The target is a type II toxin-antitoxin system RelE/ParE family toxin from Actinomycetes.

Target sequence: MGERYEIELEAEVQQWLDSLPPADYLRVMKLADFLADHAETLGEPQTRHLGGKLRELRFSLHRREQRITYWLAPARRIVMLTVFHKTRMRETAEVDRAHAAQQRCEAKHRPANSHEIYDRNVKEEEL

Starting minibinder sequence: MTVSEFEKAVDSDGDEAVLDELGFILATSSEFSADELRELLRLARERGFKSEDIWELFEKKIAQ

Structure prediction before any mutation:
């Protein structure tokens, strides 16, 4: 039994999601929806802890490994902070950047963009 | 994705990409029968993935 969390998006993640083709968007949103229902207990292979309060959601699009970093904020909120394509050369820098984003988010004590998990209208199932 | 497409991915992709696909399948597995899930599990174990948590999740899913 896990109570469903609400997903909030920092601007970086929202802009990235808005840029996706509809099929890719729906794939990411299916996984995000699963996270929302299982936020406290979901672990590998879908998520990984990155230290402190930081976690990452793990998935691939067209066989390119993508990572969305997030944290579980008070009042049952998942705040998605950054998104990056996983490569060995950038991973450390991306994790450091995400830690900074989490700390700034927590220090502000305000929601990012409060959006439902389906804040993008996918018209006519653009194929 | 089909079981056959997963088999090809296991043969050709890196471990992280295969783990990403397994995670997605577990999250959305309504598309796979119990027999198909057993085959996916067999293929992943044959590849040598060493995550006890992943095997446990698959077994729970199949046993439902």
């Amino acid at each position: 039994m896990g109570e469903r969390y609400e997903i909030e998006l920092e601007a970086e993640v929202q802009q990235w999601l808005d840029s996706l083709p509809p099929a890719d968007y729906l794939r990411v949103m299916k996984l995000a929806d699963f996270l929302a229902d299982h936020a406290e207990t979901l672990g590998e292979p879908q998520t990984r802890h990155l230290g402190g309060k930081l976690r990452e959601l793990r998935f691939s699009l067209h066989r390119r490994e993508q990572r969305i970093t997030y944290w579980l904020a008070p009042a049952r909120r998942i705040v998605m902070l950054t998104v990056f394509h996983k490569t060995r050369m950038r991973e450390t820098a991306e994790v450091d950047r995400a830690h900074a984003a989490q700390q700034r988010c927590e220090a502000k004590h305000r929601p990012a963009n409060s959006h439902e998990i389906y804040d993008r209208n996918v018209k006519e199932e653009e194929l | 994705m089909t079981v056959s497409e997963f088999e090809k991915a296991v043969d050709s992709d890196g471990d992280e990409a295969v783990l990403d696909e397994l995670g997605f399948i577990l999250a959305t597995s309504s598309e796979f029968s119990a027999d198909e899930l057993r085959e996916l599990l067999r293929l992943a174990r044959e590849r040598g993935f060493k995550s006890e948590d992943i095997w446990e999740l698959f077994e729970k899913k199949i046993a439902q």

All structures and binding outcomes here are computational estimates, and none has been measured.

The first mutant, L19Y/G23M/D53S, is expected to enhance affinity. In binder helix 2, G23 offers only a backbone hydrogen bond to target Q46, whereas M23 packs against target L31, F34 and Q46. Binder L19 grazes target P45, while Y19 rests on both P45 and Q46. In helix 4, binder D53 has no stable partner, but S53 meets target L42 and hydrogen-bonds to the G43 backbone. The binder also shifts, with its E16 trading a salt bridge to target R58 for contacts with F59 and S60. Added packing plausibly helps, though no single substitution can take the credit. This becomes the parent sequence, on which further mutants build.

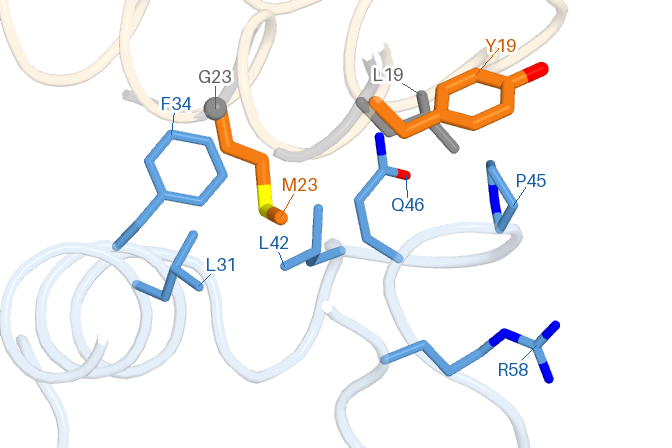
G23M and L19Y near target L31, F34, P45 and Q46, with the old binder laid onto the new pose, old side chains gray, new ones orange and target residues blue. Only one of the repeated predictions is pictured each time, with dashes for its possible hydrogen bonds; only those that persist from model to model count as bonds in the text.

A9M/M23L/F24Y gives a large predicted loss. In the parent sequence, binder M23 and F24 together cover target R27, K30, L31, F34 and Q46, while binder A9 makes no lasting contact. The mutant cannot be placed reliably on the target, so disturbed packing at positions 23 and 24 is only a suspicion.

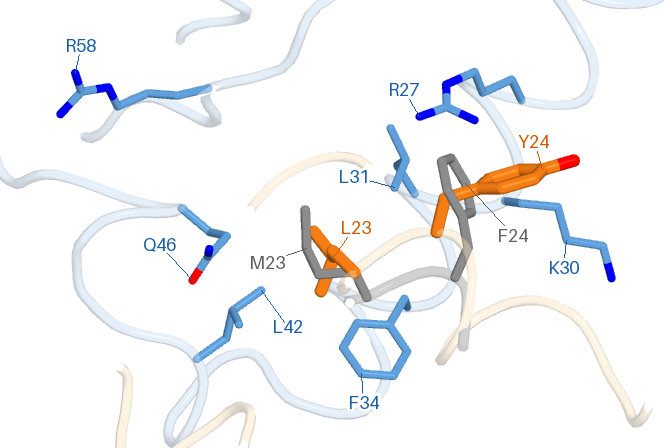
M23L and F24Y beside target R27, K30, L31, F34 and Q46.

For Y19L/L57I, the predicted effect is negative. Binder L19 keeps target P45 but no longer reaches Q46, while binder I57 adds target F34 to the H38 contact that leucine makes. One position loses packing and the other gains it, and this mutant alone cannot separate their effects. The parent sequence stays.

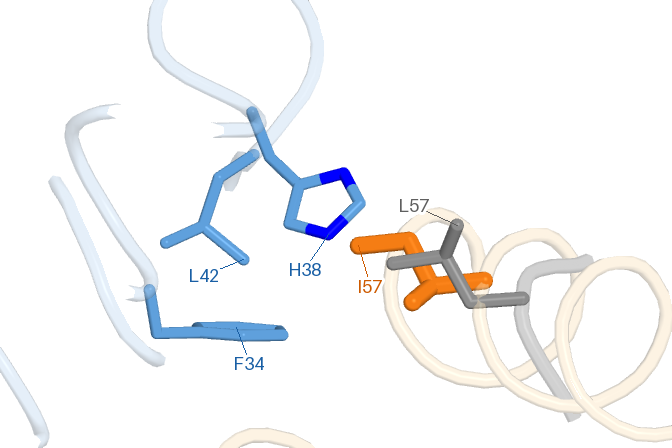
L57I with target F34, H38 and L42.

E16D/Y19A/L26F is expected to reduce affinity sharply. Binder E16 normally touches target F59 and E65, hydrogen-bonds to S60 and pairs with R67. Binder Y19 covers target P45 and Q46, and binder L26 lies against target F34. Aspartate shortens the acid's reach, alanine removes a ring and phenylalanine adds bulk. Any of these could matter, but there is no dependable model of the complex to decide.

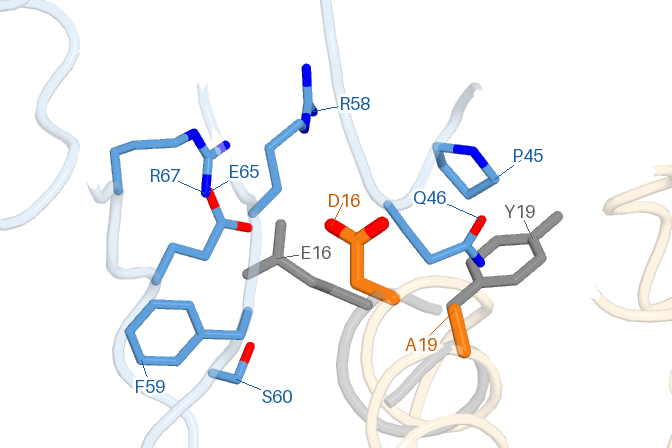
E16D and Y19A near target P45, Q46, F59, S60, E65 and R67.

A27F on its own brings a large predicted loss. The small binder A27 only brushes target F34, and with phenylalanine there, no convincing binding arrangement emerges. A light contact need not mean spare room: the ring probably does not fit where helix 2 passes close to the target.

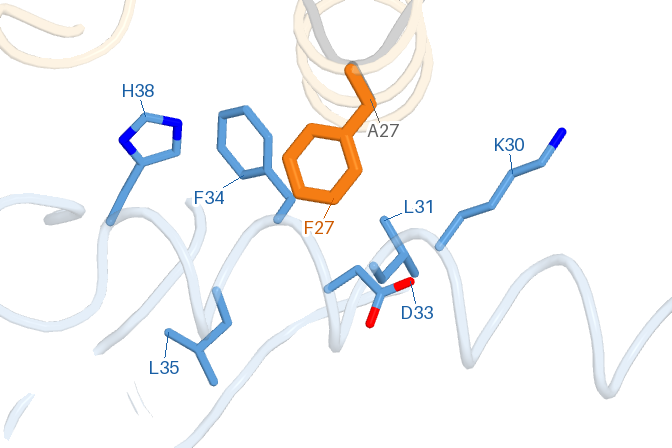
A27F laid onto the parent sequence's pose, among target K30, L31, D33, F34, L35 and H38.

The predicted effect of D20L is negative. Binder D20 lies against target F59 and accepts a hydrogen bond from the S60 backbone. Leucine reaches target L31 but gives up both interactions, and binder E16 also loses its contacts with target F59 and S60. The new hydrophobic contact apparently does not repay letting go of this strand, whose backbone suits a polar partner.

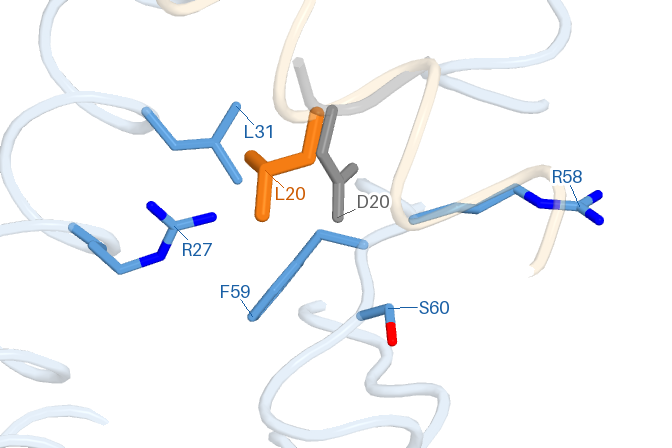
D20L with target R27, L31, R58, F59 and S60.

R47Y is expected to reduce affinity greatly. Binder R47 sits in helix 3 without a steady target partner, and the mutant's placement is uncertain, so contacts do not explain the result. An effect on the binder's own fold is possible.

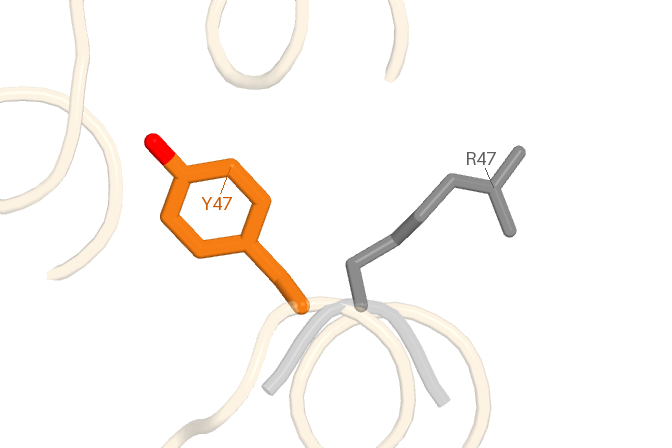
R47Y on the binder, with no target residue near enough to draw.

With L57Y comes a predicted loss. Binder L57 touches target H38, whereas tyrosine spreads over target F34, H38, T41 and L42, hydrogen-bonding to T41 and the L42 backbone. Meanwhile, binder I54 loses target L42 and binder Y19 loses target Q46. The large ring may win its contacts by displacing its neighbors, a reminder to judge the interface as a whole.

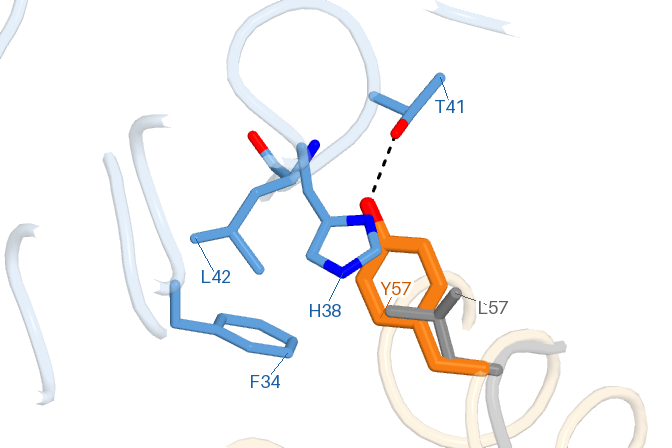
L57Y beside target F34, H38, T41 and L42.

L57I alone yields a predicted gain. Isoleucine retains target H38 and adds F34, and binder A27 now settles against target F34 too. A differently branched side chain of the same size seems to improve the fit without tyrosine's bulk. This also points to Y19L as the cause of the predicted loss in Y19L/L57I. L57I joins the parent sequence.

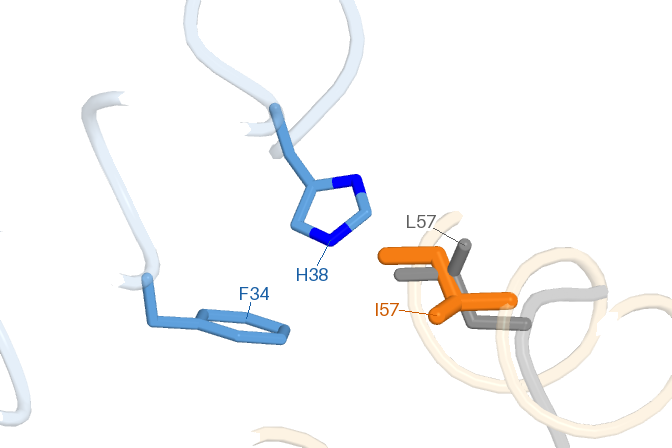
L57I next to target F34 and H38.

For E16N/S53R/I54V, the predicted effect is strongly negative. Asparagine removes the charge with which binder E16 pairs with target R67. Arginine puts a long cation where the small binder S53 meets target L42 and G43, and valine trims binder I54, which contacts target F34, L42 and Q46. Each could be costly, but no trustworthy complex is obtained and the blame cannot be divided.

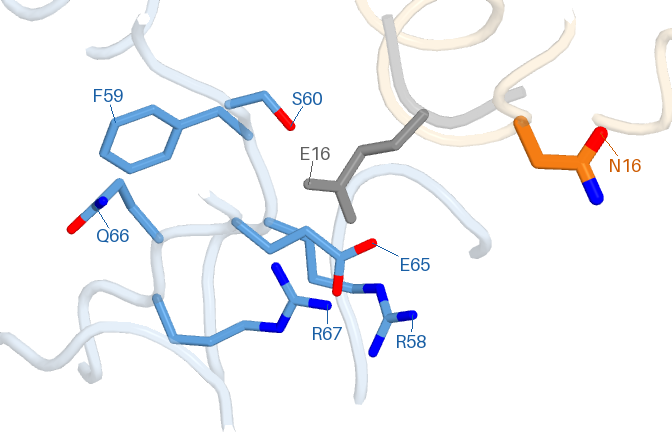
E16N laid onto the parent sequence's pose, near target F59, S60, E65 and R67.

E21D/F24W is expected to reduce affinity. Binder E21 forms a salt bridge with target R27, which the shorter aspartate fails to keep. Binder W24 retains phenylalanine's contacts with target R27 and K30 and adds L31, while binder E16 and Y19 lose target S60 and Q46, respectively. Either substitution could be responsible, but note that conserving a charge does not guarantee conserving its salt bridge.

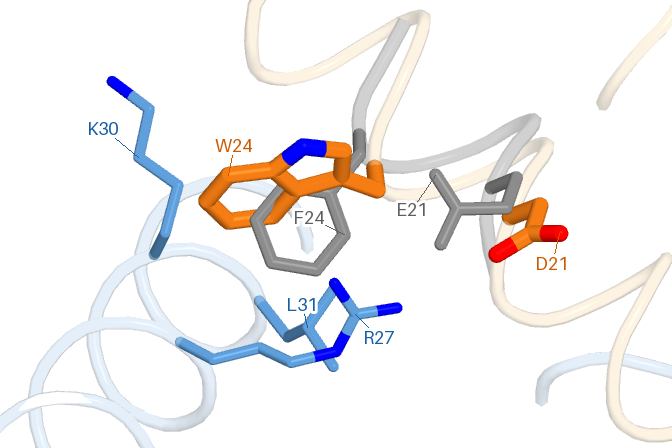
F24W and E21D with target R27, K30 and L31.

A large predicted loss follows from L26M. Both side chains lie against target F34. Elsewhere, binder D20 gains a salt bridge to target R27, while binder E16 and Y19 again lose target S60 and Q46. These modest changes do not account for the size of the effect. Perhaps branched leucine supports the binder's helices better than flexible methionine.

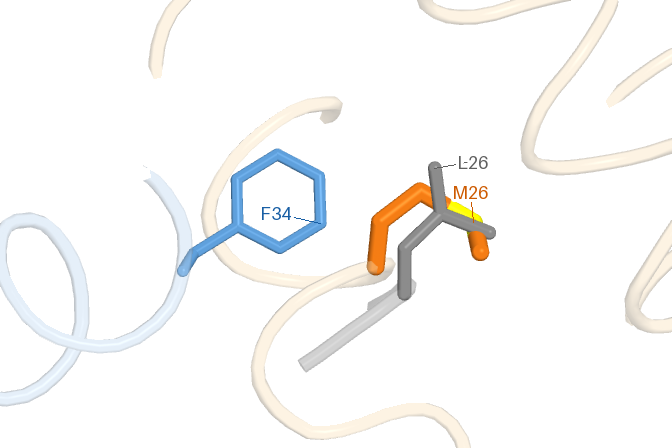
L26M beside target F34.

V10L/T28E is expected to enhance affinity. Binder T28 has no consistent partner, but E28 forms a salt bridge with target K30, so binder acids now meet both R27 and K30 on that target helix. Position 10, in binder helix 1, makes no steady contact with either side chain. The salt bridge is the likelier explanation, although V10L could act within the binder. Both substitutions are carried forward.

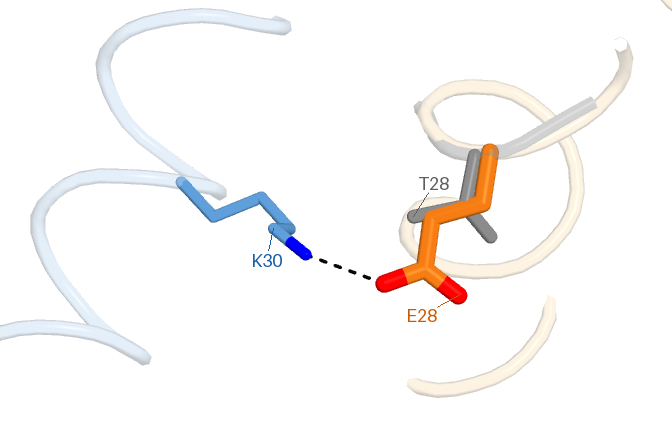
T28E beside target K30.

The predicted effect of D20T is positive. Threonine keeps aspartate's packing on target F59 and its hydrogen bond to the S60 backbone, and it adds target L31. With both a hydroxyl and a methyl group, it seems to serve the polar strand and the hydrophobic helix face together, where leucine serves only the latter. Binder Y19 gains a backbone hydrogen bond to target Q46, and binder E28 now also packs against target K30. Binder E16 loses its hydrogen bond to target S60, which therefore appears dispensable. D20T enters the parent sequence.

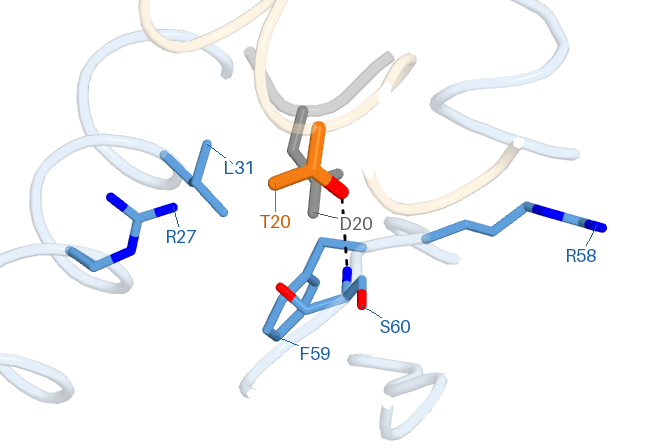
D20T with target R27, L31, R58, F59 and S60.

M23G, a return to the starting residue, produces a large predicted loss. Methionine lies across target L31, F34 and Q46, whereas glycine scarcely reaches L31 and F34. This isolates the value of binder M23. Removing it probably leaves a hollow in the middle of the interface, and glycine may also loosen the helix.

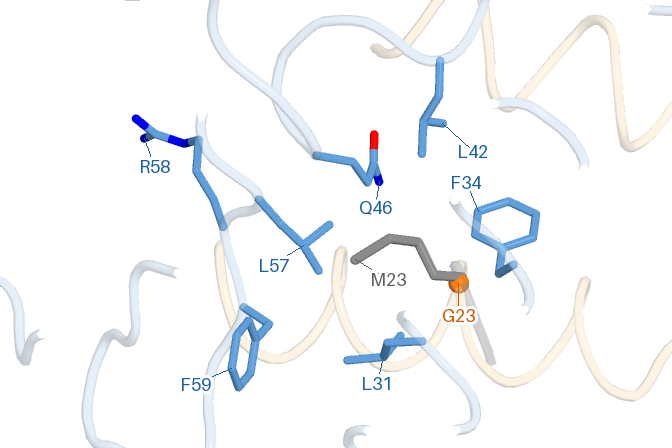
M23G among target L31, F34, L42, Q46 and F59.

F24I leaves predicted affinity about the same. Isoleucine contacts target R27, K30 and L31 just as phenylalanine does, suggesting that a ring is unnecessary. Binder Y19 loses its packing and hydrogen bond with target Q46, and binder A27 loses target K30, at no evident cost. Losing the Q46 contact is thus unlikely to explain earlier predicted losses by itself. The parent sequence keeps F24.

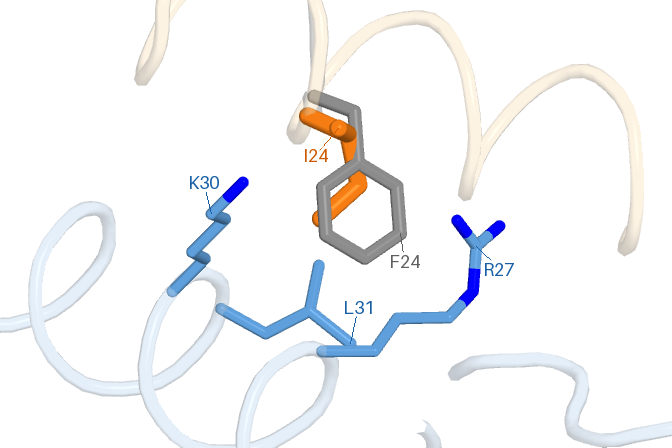
F24I against target R27, K30 and L31.

For F24M, the predicted effect is neutral. Methionine also covers target R27, K30 and L31, although binder Y19 loses its backbone hydrogen bond to target Q46. Arginine and lysine have flexible hydrocarbon stems, which may let this patch adapt to several hydrophobic shapes. The substitution is not adopted.

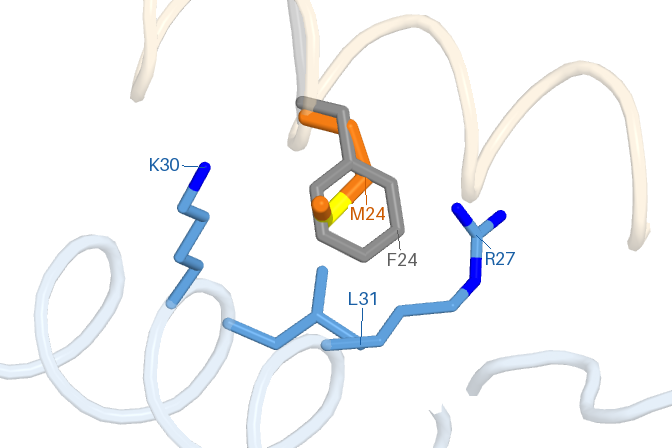
F24M against target R27, K30 and L31.

The best design overall carries V10L/L19Y/D20T/G23M/T28E/D53S/L57I, a large predicted gain over the start, and its interface is modelled with confidence.

Final sequence: MTVSEFEKALDSDGDEAVYTELMFILAESSEFSADELRELLRLARERGFKSESIWEIFEKKIAQ

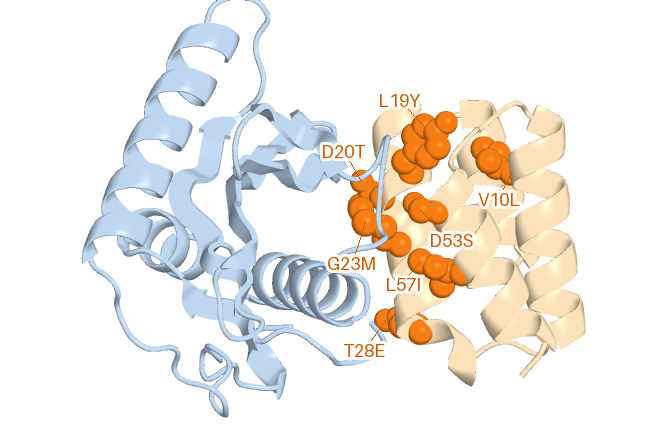
The whole final complex, with the target pale blue, the binder pale orange and side chains that differ from the start as orange spheres.

Against this target, the predictions favor a helix that lays hydrophobic side chains over target L31 and F34. On the binder, that means methionine at 23, leucine at 26 and a small alanine at 27, with phenylalanine, isoleucine or methionine at 24. Binder position 19 does better with tyrosine than leucine beside target P45 and Q46, and position 20 favors threonine, which can pack while hydrogen-bonding to the target S60 backbone.

Around this center, the favored design sets binder E16, E21 and E28 against target R67, R27 and K30, respectively, although none of these glutamates is tested alone. Binder S51, S53, I54 and I57 line the target loop from H38 to Q46, with the serines supplying hydrogen bonds and the isoleucines compact packing. The predictions disfavor glycine at binder position 23, methionine at 26, bulky rings at 27 or 57, a purely hydrophobic leucine at 20 and, away from the interface, tyrosine at 47.